# A nanobody against a bacterial DUF2007 domain, read through its CDR1 and CDR3 contacts

The target is a DUF2007 domain-containing protein from bacteria, and the binder is a nanobody (VHH).

Target sequence: MNKKIKELNSDIEALRIREILESNNIPHIIRSFHDSSYDGIFQNQLGWGVLEADEKDVAEILELLKDL

Starting nanobody: QVQLVESGGGLVQAGGSLRLSCAASGRNVSRFLMGWFRQAPGKEREIVGAISWDGRSTYYADSVRGRVTISRDYAQNTVYLQMNSLKPEDTAVYYCAAQVAYYDVSGLPASEVRYWGQGTQVTVSS

A model of the two together, with the target as the first chain:
């Protein structure tokens, strides 16, 4: 079951998290409140999007992202 | 490390059939979105189709729709591309592709593919 792991504040943060998780082969979904055709021009300070992943991966994801 | 190895390519007559296989190994690979791309000489690599991590959703490019079927065998971590009614324009190198992040099969751009196989040649003679 997918769980919300973290709110994301910018497209830059989302790209970094995506690379970290892809490099560790951890399936995940990054959902943006903005259309993917936007290249990060329209950032929302209260939230750009969310990171979701399978419940069984949560502990590993939190460890990988602890310094962000 | 994730590895994708294609097999099953070869020479086939127009109207014939082939089944390509992609053996996948590596951490979590059974939970990835998987796809097939092809590249004909002088052309850009194009998607043939994709299958979701759970096997329930598939996508097929218009150029092959109705003639191909993608399936997965989770016990062997293998993805298949069954191609029927083959035409000379299907001649290409066929590549297995994998993406870690996406659960939705609708559109897998080549730039989003994380892992590629080395390809297998399919040649359709008239």
């Amino acid at each position: 079951m997918n769980k919300k792991i973290k709110e994301l504040n910018s497209d830059i943060e989302a790209l970094r998290i995506r690379e970290i998780l892809e490099s560790n082969n951890i399936p995940h979904i990054i959902r943006s409140f903005h259309d993917s055709s936007y290249d990060g021009i329209f950032q929302n300070q209260l939230g750009w999007g969310v990171l979701e992943a399978d419940e069984k991966d949560v502990a590993e994801i939190l460890e990988l992202l602890k310094d962000l | 490390q994730v590895q994708l190895v294609e097999s099953g390519g070869g020479l086939v007559q127009a109207g014939g059939s082939l089944r390509l296989s992609c053996a996948a190994s590596g951490r979590n690979v059974s939970r990835f979105l998987m796809g097939w791309f092809r590249q004909a000489p002088g052309k850009e690599r194009e998607i043939v189709g994709a299958i979701s991590w759970d096997g329930r959703s598939t996508y097929y490019a218009d150029s092959v729709r109705g003639r191909v079927t993608i399936s997965r065998d989770y016990a062997q971590n293998t993805v298949y591309l069954q191609m029927n009614s083959l035409k000379p324009e299907d001649t290409a190198v066929y590549y297995c592709a994998a993406q870690v992040a996406y659960y939705d099969v609708s559109g897998l751009p080549a730039s989003e593919v994380r892992y590629w196989g080395q390809g297998t040649q399919v040649t359709v003679s008239s």

Every structure and every outcome here is a structure prediction model's opinion of the interface, not a laboratory measurement, so whether any of these designs really binds is unknown. Residues are numbered sequentially along each chain as shown, not by an antibody scheme.

## The two ends of CDR3

The first design makes three substitutions in CDR3: Gln99Arg, Tyr102Arg and Tyr115Leu. It is predicted to impair binding severely, so the starting nanobody remains the current lead. In that lead, Gln99 only grazes the target's Arg18 and Glu22, Tyr102 lies lightly against His28, and Tyr115 packs on Asn25 and hydrogen-bonds to it. The model gives no reliable placement for the new side chains. A likely factor is that leucine cannot replace tyrosine's hydrogen bond, but the two added arginines may matter as much.

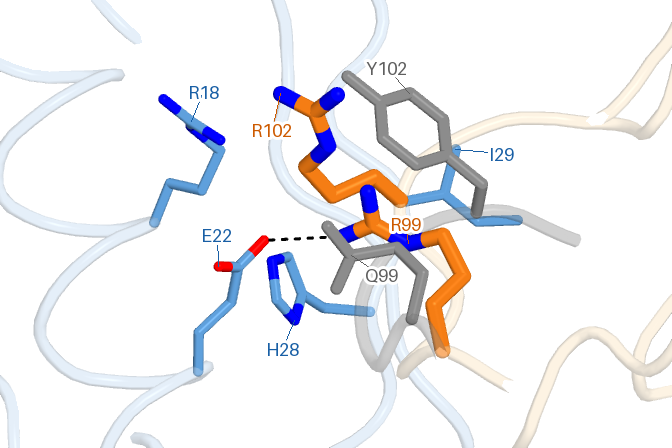
Close-up of Gln99Arg and Tyr102Arg near the target's Arg18, Glu22, His28 and Ile29, with the old side chains gray, the new ones orange and the target's residues blue. These views use one predicted model apiece and draw its polar contacts as dashes; the description keeps to bonds found in a majority of the models.

## Arg31 in CDR1, beside Lys56 and Asp57

The next design carries one substitution, Arg31Met, in CDR1. The calculation disfavors it strongly, and the current lead is kept. Arg31 forms a salt bridge with the target's Asp57 and packs on Pro27 and Lys56, even though Lys56 carries the same charge. Methionine is long enough to offer some packing but has no charge, so the loss of the salt bridge probably explains much of the drop. With no dependable pose for the variant, its own contacts cannot be read.

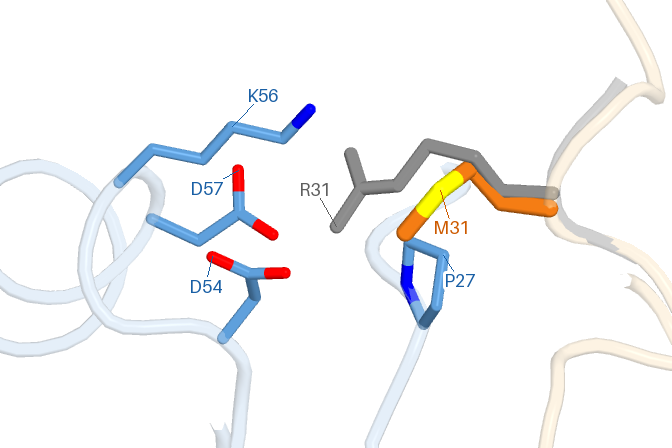
Close-up of Arg31Met, laid onto the earlier design's pose, with the target's Pro27, Asp54, Lys56 and Asp57.

## CDR1 and the end of CDR3, from Glu60 to Glu22

Three substitutions come together in the next design: Arg27Ser and Phe32Pro in CDR1, and Arg114Thr in CDR3. It falls far behind the current lead in silico and is not carried forward. In the lead, Arg27 forms a salt bridge with the target's Glu60, Arg114 forms another with Glu22, and Phe32 packs on Asn25 and Pro27. Serine and threonine are both uncharged, so two salt bridges probably go at once, and an aromatic ring goes with them. The result does not show which loss weighs most.

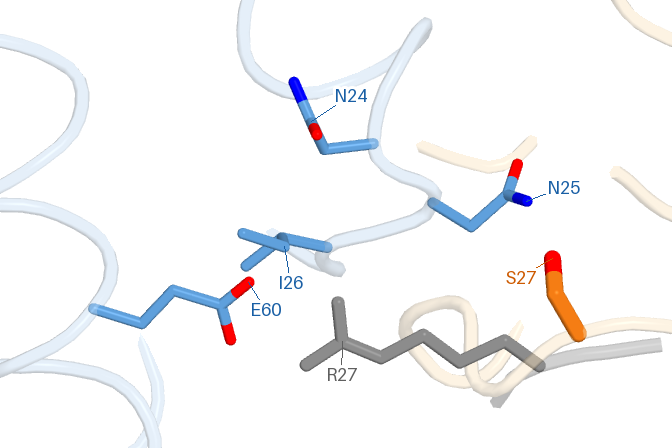
Close-up of Arg27Ser, laid onto the earlier design's pose, with the target's Asn24, Asn25, Ile26 and Glu60.

Arg114Ser is then tested alone on the unchanged lead. It is predicted to weaken binding, by a plain margin rather than a drastic one, and the lead stays. Arg114 packs on the target's Glu22 and pairs with its charge. Serine is short and neutral, so it can do neither in the same way. This inference rests on what is removed, since the variant's own pose is too uncertain to interpret.

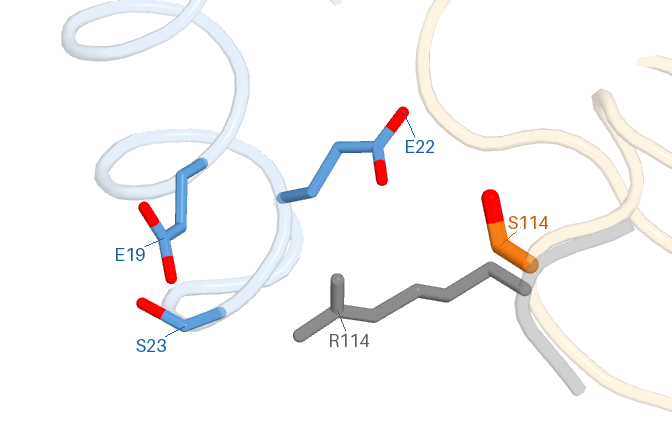
Close-up of Arg114Ser with the target's Glu19, Glu22 and Ser23.

Another triple design combines Arg27Leu and Phe32His in CDR1 with Ala101Ser in CDR3. It is expected to hurt binding badly, and the current lead does not change. Leucine cannot form the salt bridge that Arg27 makes with the target's Glu60. Histidine replaces the larger, greasier ring of Phe32 over Asn25 and Pro27, while serine takes the place of an alanine that packs on His28. The lost charge at position 27 is a probable contributor, but the three effects cannot be separated.

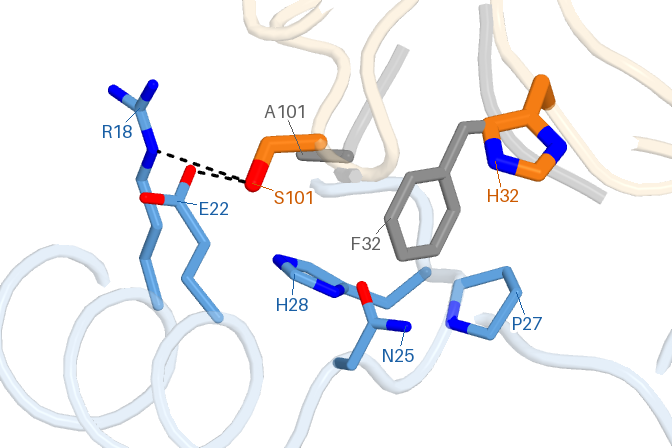
Close-up of Phe32His and Ala101Ser with the target's Arg18, Glu22, Asn25, Pro27 and His28.

## CDR3 across Arg18, Glu22 and Asn25

Val100Thr and Tyr115Gly form the next pair, both in CDR3. The design underperforms in silico by a wide margin, leaving the lead in place. Val100 packs on the target's Glu22, Asn25 and Ile26, and Tyr115 both packs on Asn25 and hydrogen-bonds to it. Glycine has no side chain with which to do either job, which probably hurts. Threonine is close to valine in size but more polar, and its share of the damage is unknown.

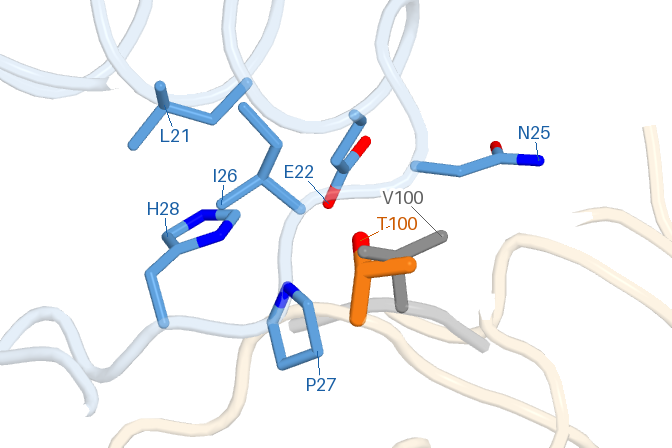
Close-up of Val100Thr with the target's Leu21, Glu22, Asn25, Ile26, Pro27 and His28.

The next design pairs Gln99Asn with Glu112Trp, again in CDR3. The calculation ranks it below the current lead, clearly though not drastically, and it is dropped. Gln99 has little contact to lose, merely brushing the target's Arg18 and Glu22. Glu112, by contrast, forms a salt bridge with Arg18, and tryptophan has no negative charge to offer in return. That makes position 112 the more likely source of the loss, although neither substitution is tested alone.

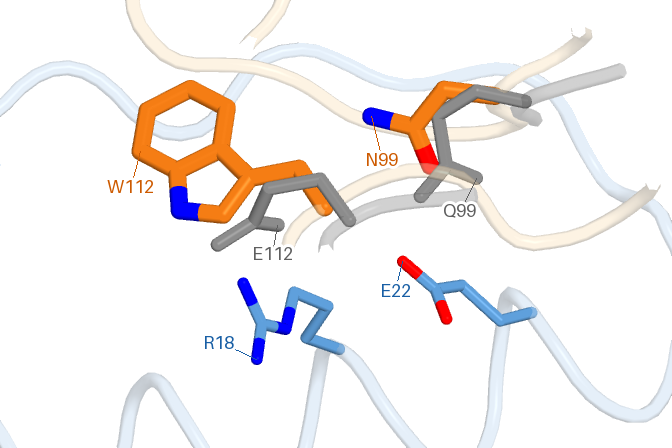
Close-up of Gln99Asn and Glu112Trp with the target's Arg18 and Glu22.

Arg114Thr now appears as a single substitution. It is predicted to weaken binding plainly, and the lead is retained. Here the variant's contact can be read: where Arg114 packs on the target's Glu22 and bridges to it, Thr114 just skims the same residue. As with serine at this position, the most economical reading is that a small neutral side chain cannot pair with glutamate's charge.

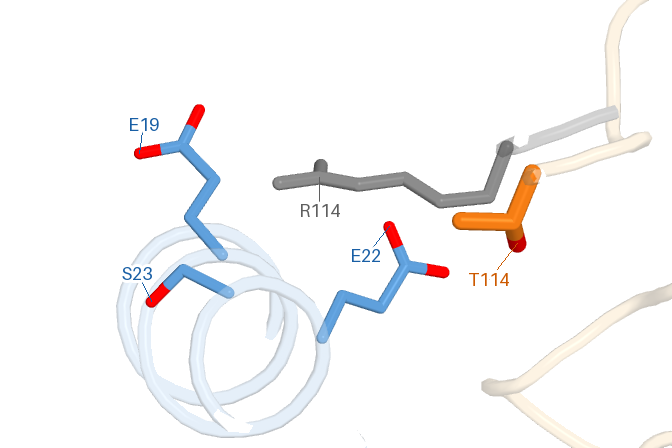
Close-up of Arg114Thr with the target's Glu19, Glu22 and Ser23.

The same threonine is next joined by a second change, giving Val100Ile and Arg114Thr. This design too is predicted to bind less well than the current lead, by a plain margin, and is set aside. Isoleucine keeps the greasy character of Val100, which sits against the target's Glu22, Asn25 and Ile26, and adds a little bulk. Arg114Thr removes the salt bridge with Glu22 and is disfavored on its own, so it probably accounts for at least part of the result. Whether isoleucine helps or hurts remains open.

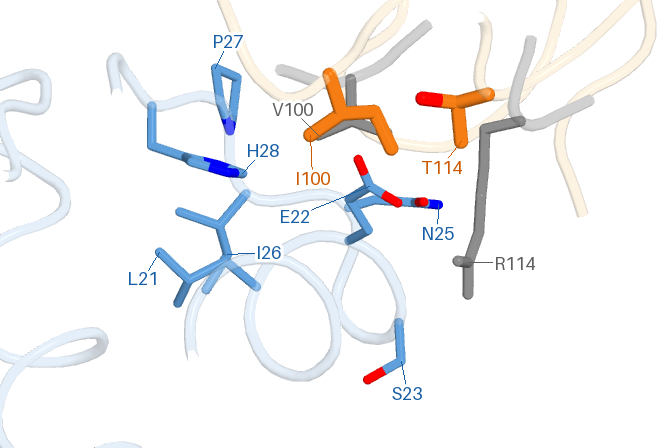
Close-up of Val100Ile and Arg114Thr with the target's Leu21, Glu22, Ser23, Asn25, Ile26, Pro27 and His28.

Three CDR3 positions change in the next design: Gln99His, Ala101Trp and Tyr103Ile. Binding is predicted to suffer heavily, and the lead stands. Ala101 packs on the target's His28, Gln99 has only marginal contact with Arg18 and Glu22, and Tyr103 has no lasting contact with the target at all. The great increase in size from alanine to tryptophan may crowd the interface near His28. That is only an inference, because the new arrangement is not predicted with confidence.

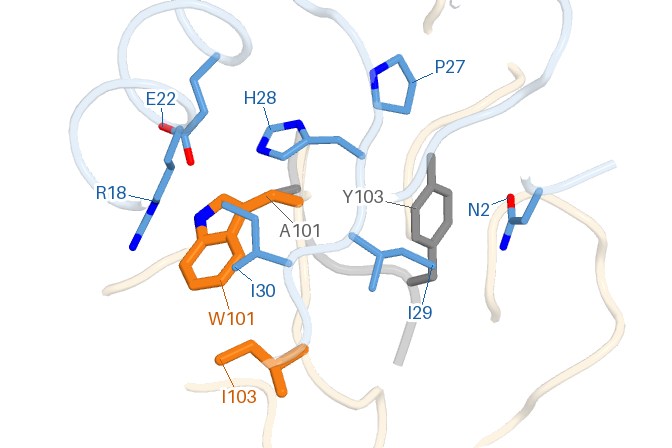
Close-up of Ala101Trp and Tyr103Ile with the target's Asn2, Arg18, Glu22, Pro27, His28, Ile29 and Ile30.

## CDR1 and CDR3 together

The next design spans both loops, with Arg31Gly in CDR1 and Val100Thr and Arg114His in CDR3. It does far worse than the current lead in the calculation, so nothing is carried forward. Arg31 and Arg114 supply salt bridges to the target's Asp57 and Glu22, while Val100 provides packing between them in the sequence. Glycine removes the whole side chain at position 31, and with it the charge, which is likely to be costly. The other two changes may add to the loss.

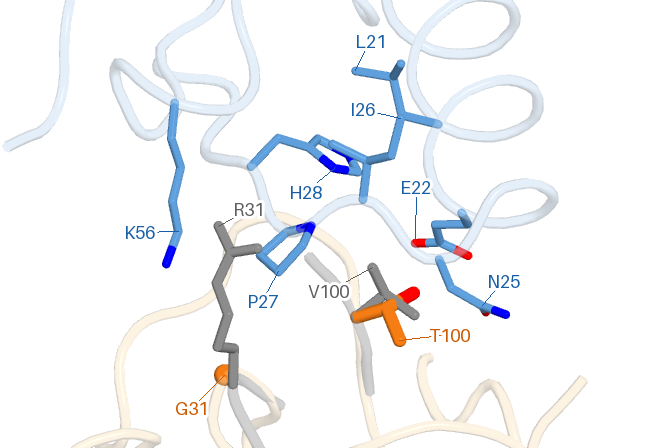
Close-up of Arg31Gly and Val100Thr, laid onto the earlier design's pose, with the target's Leu21, Glu22, Asn25, Ile26, Pro27, His28 and Lys56.

Arg27Tyr and Phe32Ile in CDR1 are then combined with Val100Thr in CDR3. The design is strongly disfavored, and the lead is unchanged. Tyrosine at position 27 keeps size but loses the charge that pairs with the target's Glu60, which is a plausible weakness. Isoleucine at 32 stays greasy but gives up the aromatic ring that packs on Asn25 and Pro27. Threonine again makes position 100 more polar, and the separate costs cannot be told apart.

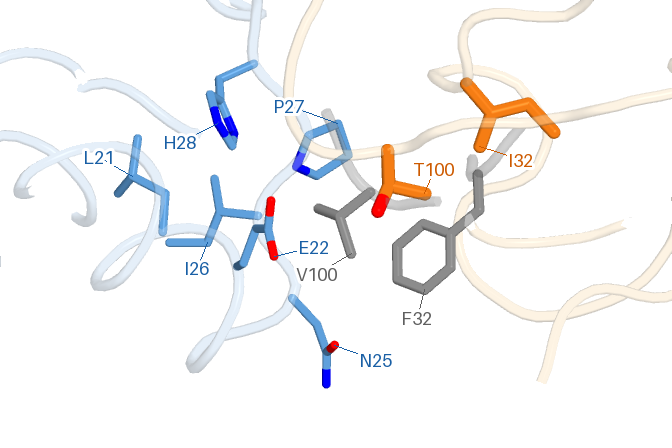
Close-up of Phe32Ile and Val100Thr with the target's Leu21, Glu22, Asn25, Ile26, Pro27 and His28.

## The middle of CDR3, beside Arg18 and His28

Two substitutions, Gln99Tyr and Tyr103Arg, make up the next design. It is predicted to improve binding, and both are carried forward in a new current lead. The contacts do not explain why. Tyr99 loses even the slight touch that Gln99 had, Arg103 sits near the target's Arg18 with the same charge, and the salt bridge between Glu112 and Arg18 disappears from the model. The gain belongs to the pair, with its cause unresolved.

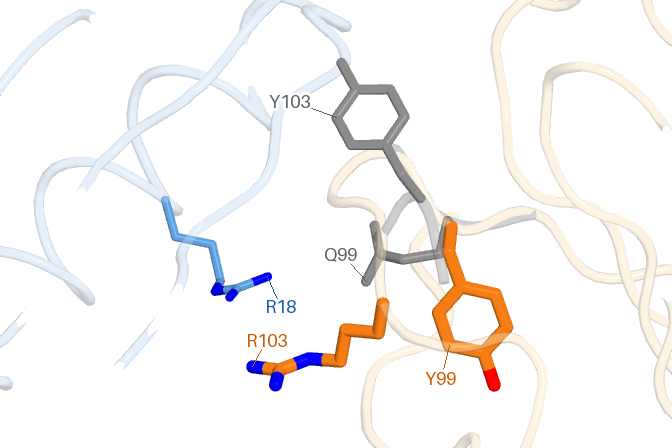
Close-up of Gln99Tyr and Tyr103Arg, with the old binder laid onto the new pose, beside the target's Arg18.

Built on that lead, the next design carries Ala101Gly, Tyr102Glu and Arg103Tyr, the last of which restores the starting residue. It outperforms the lead in silico and replaces it. Tyr103 now packs on the target's Arg18, Glu22 and Ile30 and hydrogen-bonds to Glu22 and His28, where Arg103 had only a like charge nearby. This probably helps. Gly101 has less contact than alanine did, and Glu102 keeps a backbone-to-backbone hydrogen bond with His28, adds one with Ile30, and loses tyrosine's packing on Ile29. The improvement still belongs to all three substitutions together.

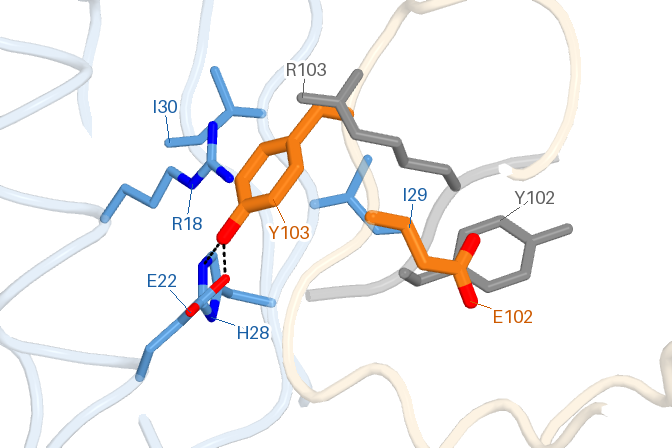
Close-up of Tyr102Glu and Arg103Tyr, with the old binder laid onto the new pose, beside the target's Arg18, Glu22, His28, Ile29 and Ile30.

## CDR1 against Pro27 and Asp57

Arg31His returns to CDR1 as a single substitution on the new lead. It is predicted to impair binding severely, and the lead is kept. Arg31 still packs on the target's Pro27 and Lys56 and forms its salt bridge with Asp57. Histidine is shorter and usually mostly neutral near physiological pH, so it is probably a poor stand-in for arginine's lasting positive charge. The variant's pose is not firm enough to show what histidine does instead.

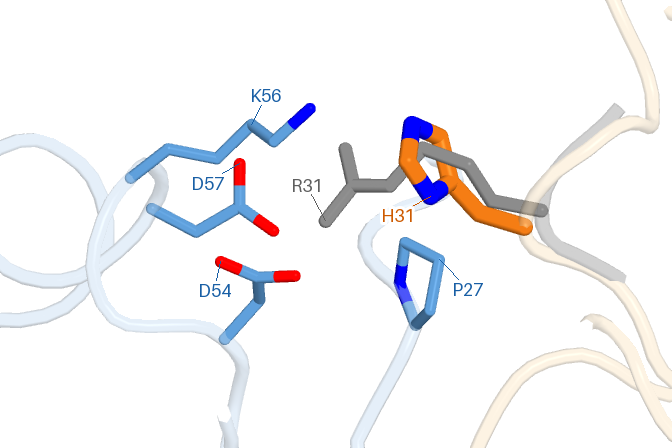
Close-up of Arg31His, laid onto the earlier design's pose, with the target's Pro27, Asp54, Lys56 and Asp57.

The next design combines Asn28His in CDR1 with Arg114Ser and Tyr115Val in CDR3. The calculation places it far below the current lead, which stays. Asn28 packs on the target's Pro27, and its side chain hydrogen-bonds to the backbone of Asn25. Tyr115 packs on Asn25 and hydrogen-bonds to it as well. In this lead Arg114 makes only slight contact with Glu22 and Ser23. Valine cannot supply tyrosine's hydrogen bond, a probable part of the loss, but the effect of each change is not isolated.

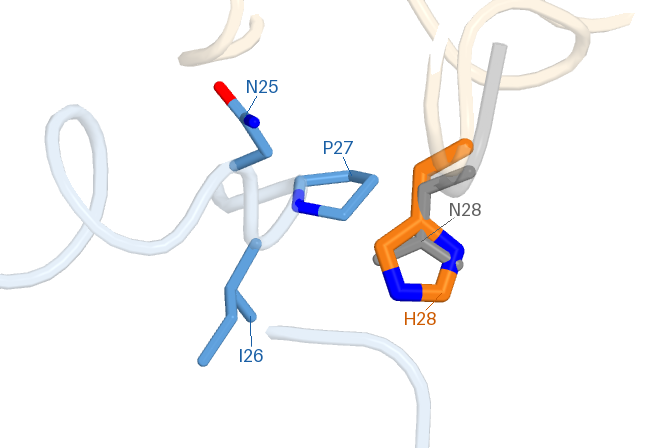
Close-up of Asn28His with the target's Asn25, Ile26 and Pro27.

## The middle of CDR3, along His28 and Ile30

Val100Ser, Gly101Ala and Glu102Tyr change three neighboring residues, the last two going back to the starting amino acids. Binding is expected to be hurt badly, so the lead keeps its glycine and glutamate. Val100 packs on the target's Glu22, Asn25 and Ile26, and serine, smaller and more polar, is probably a weaker partner there. Gly101 has little contact to lose, and Glu102 bonds through its backbone. The result cannot be pinned on any one of the three.

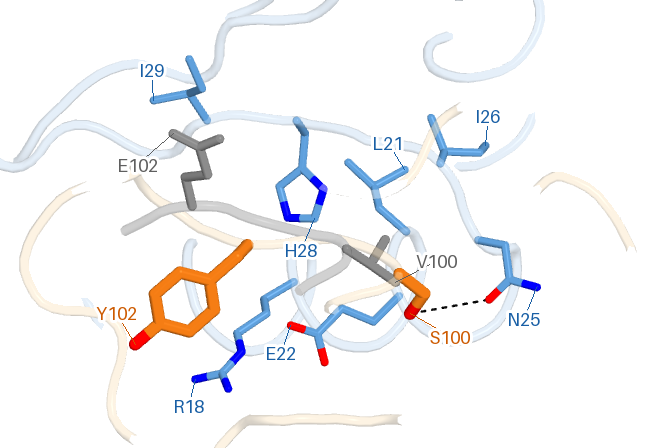
Close-up of Val100Ser and Glu102Tyr with the target's Arg18, Leu21, Glu22, Asn25, Ile26, His28 and Ile29.

Position 101 is next changed alone, by Gly101Thr. The substitution is predicted to strengthen binding, and it is carried forward. Gly101 barely meets the target's Glu22 and His28, whereas Thr101 packs on Arg18, His28 and Ile30 and hydrogen-bonds to Glu22 and His28. A small side chain with both a methyl and a hydroxyl group probably suits this mixed surface. There are trade-offs: Tyr103 loses its hydrogen bonds to Glu22 and His28, and Val100 no longer packs on Ile26, while Arg31 gains a salt bridge with Asp54.

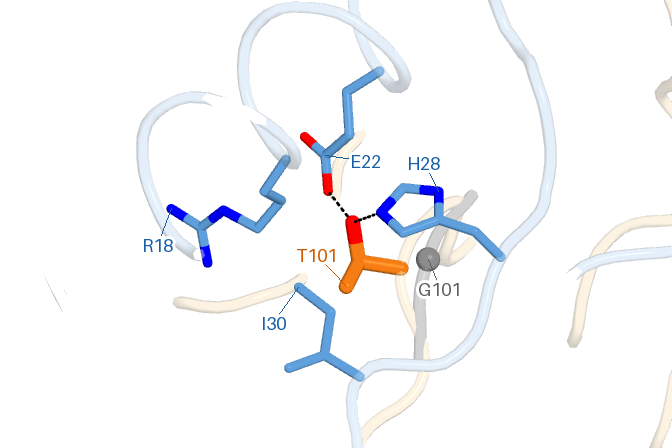
Close-up of Gly101Thr with the target's Arg18, Glu22, His28 and Ile30.

## The complete interface

This last design is the best overall, and it is predicted to be far better than the starting nanobody. It differs from the start at three positions: Gln99Tyr, Ala101Thr and Tyr102Glu.

Final nanobody: QVQLVESGGGLVQAGGSLRLSCAASGRNVSRFLMGWFRQAPGKEREIVGAISWDGRSTYYADSVRGRVTISRDYAQNTVYLQMNSLKPEDTAVYYCAAYVTEYDVSGLPASEVRYWGQGTQVTVSS

Its interface is modelled with confidence. Both Arg31 and Arg27 hold salt bridges in CDR1, and Glu112 and Arg114 do so in CDR3, with the target's Arg18 and Glu22 respectively. Tyr103 hydrogen-bonds to Arg18 and packs on Ile30.

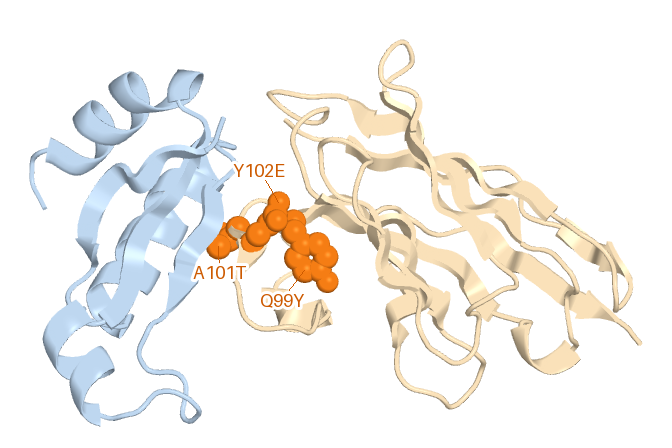
The whole final complex, with the target pale blue, the binder pale orange, and the side chains that differ from the start shown as orange spheres.

## What this target wants from a binder

The predictions favor matching the target's charges. The clearest case is position 31, where arginine faces Asp57 and finally Asp54 too: methionine and histidine each fail badly alone, and glycine fails in company. Position 114 also favors arginine, opposite Glu22, since serine and threonine each cost something alone. Arginine at 27, facing Glu60, and glutamate at 112, facing Arg18, follow the same logic with less certainty, because their replacements were always tested alongside other changes.

Around Asn25 and Pro27, the predictions favor keeping phenylalanine at 32, tyrosine at 115 and asparagine at 28. Valine at 100 belongs with them, as a greasy side chain between Glu22 and Asn25. Every design that changes one of these four does worse, but none changes one alone, so the evidence is supportive rather than decisive.

In the middle of CDR3, threonine at 101 has the best support, having beaten glycine in a direct comparison. Serine and tryptophan there appear only in poor combinations. Tyrosine at 103 gains useful contacts in the improved designs, but arginine at that position also came with a gain, so the preference is not absolute. Tyrosine at 99 and glutamate at 102 arrived in successful combinations, and their own contributions remain unknown.

What the predictions advise against is giving up a charged partner for a neutral side chain, above all at 31 and 114. They also suggest caution about changing several contact residues at once, both because such designs often fare badly and because the result teaches little about any single residue.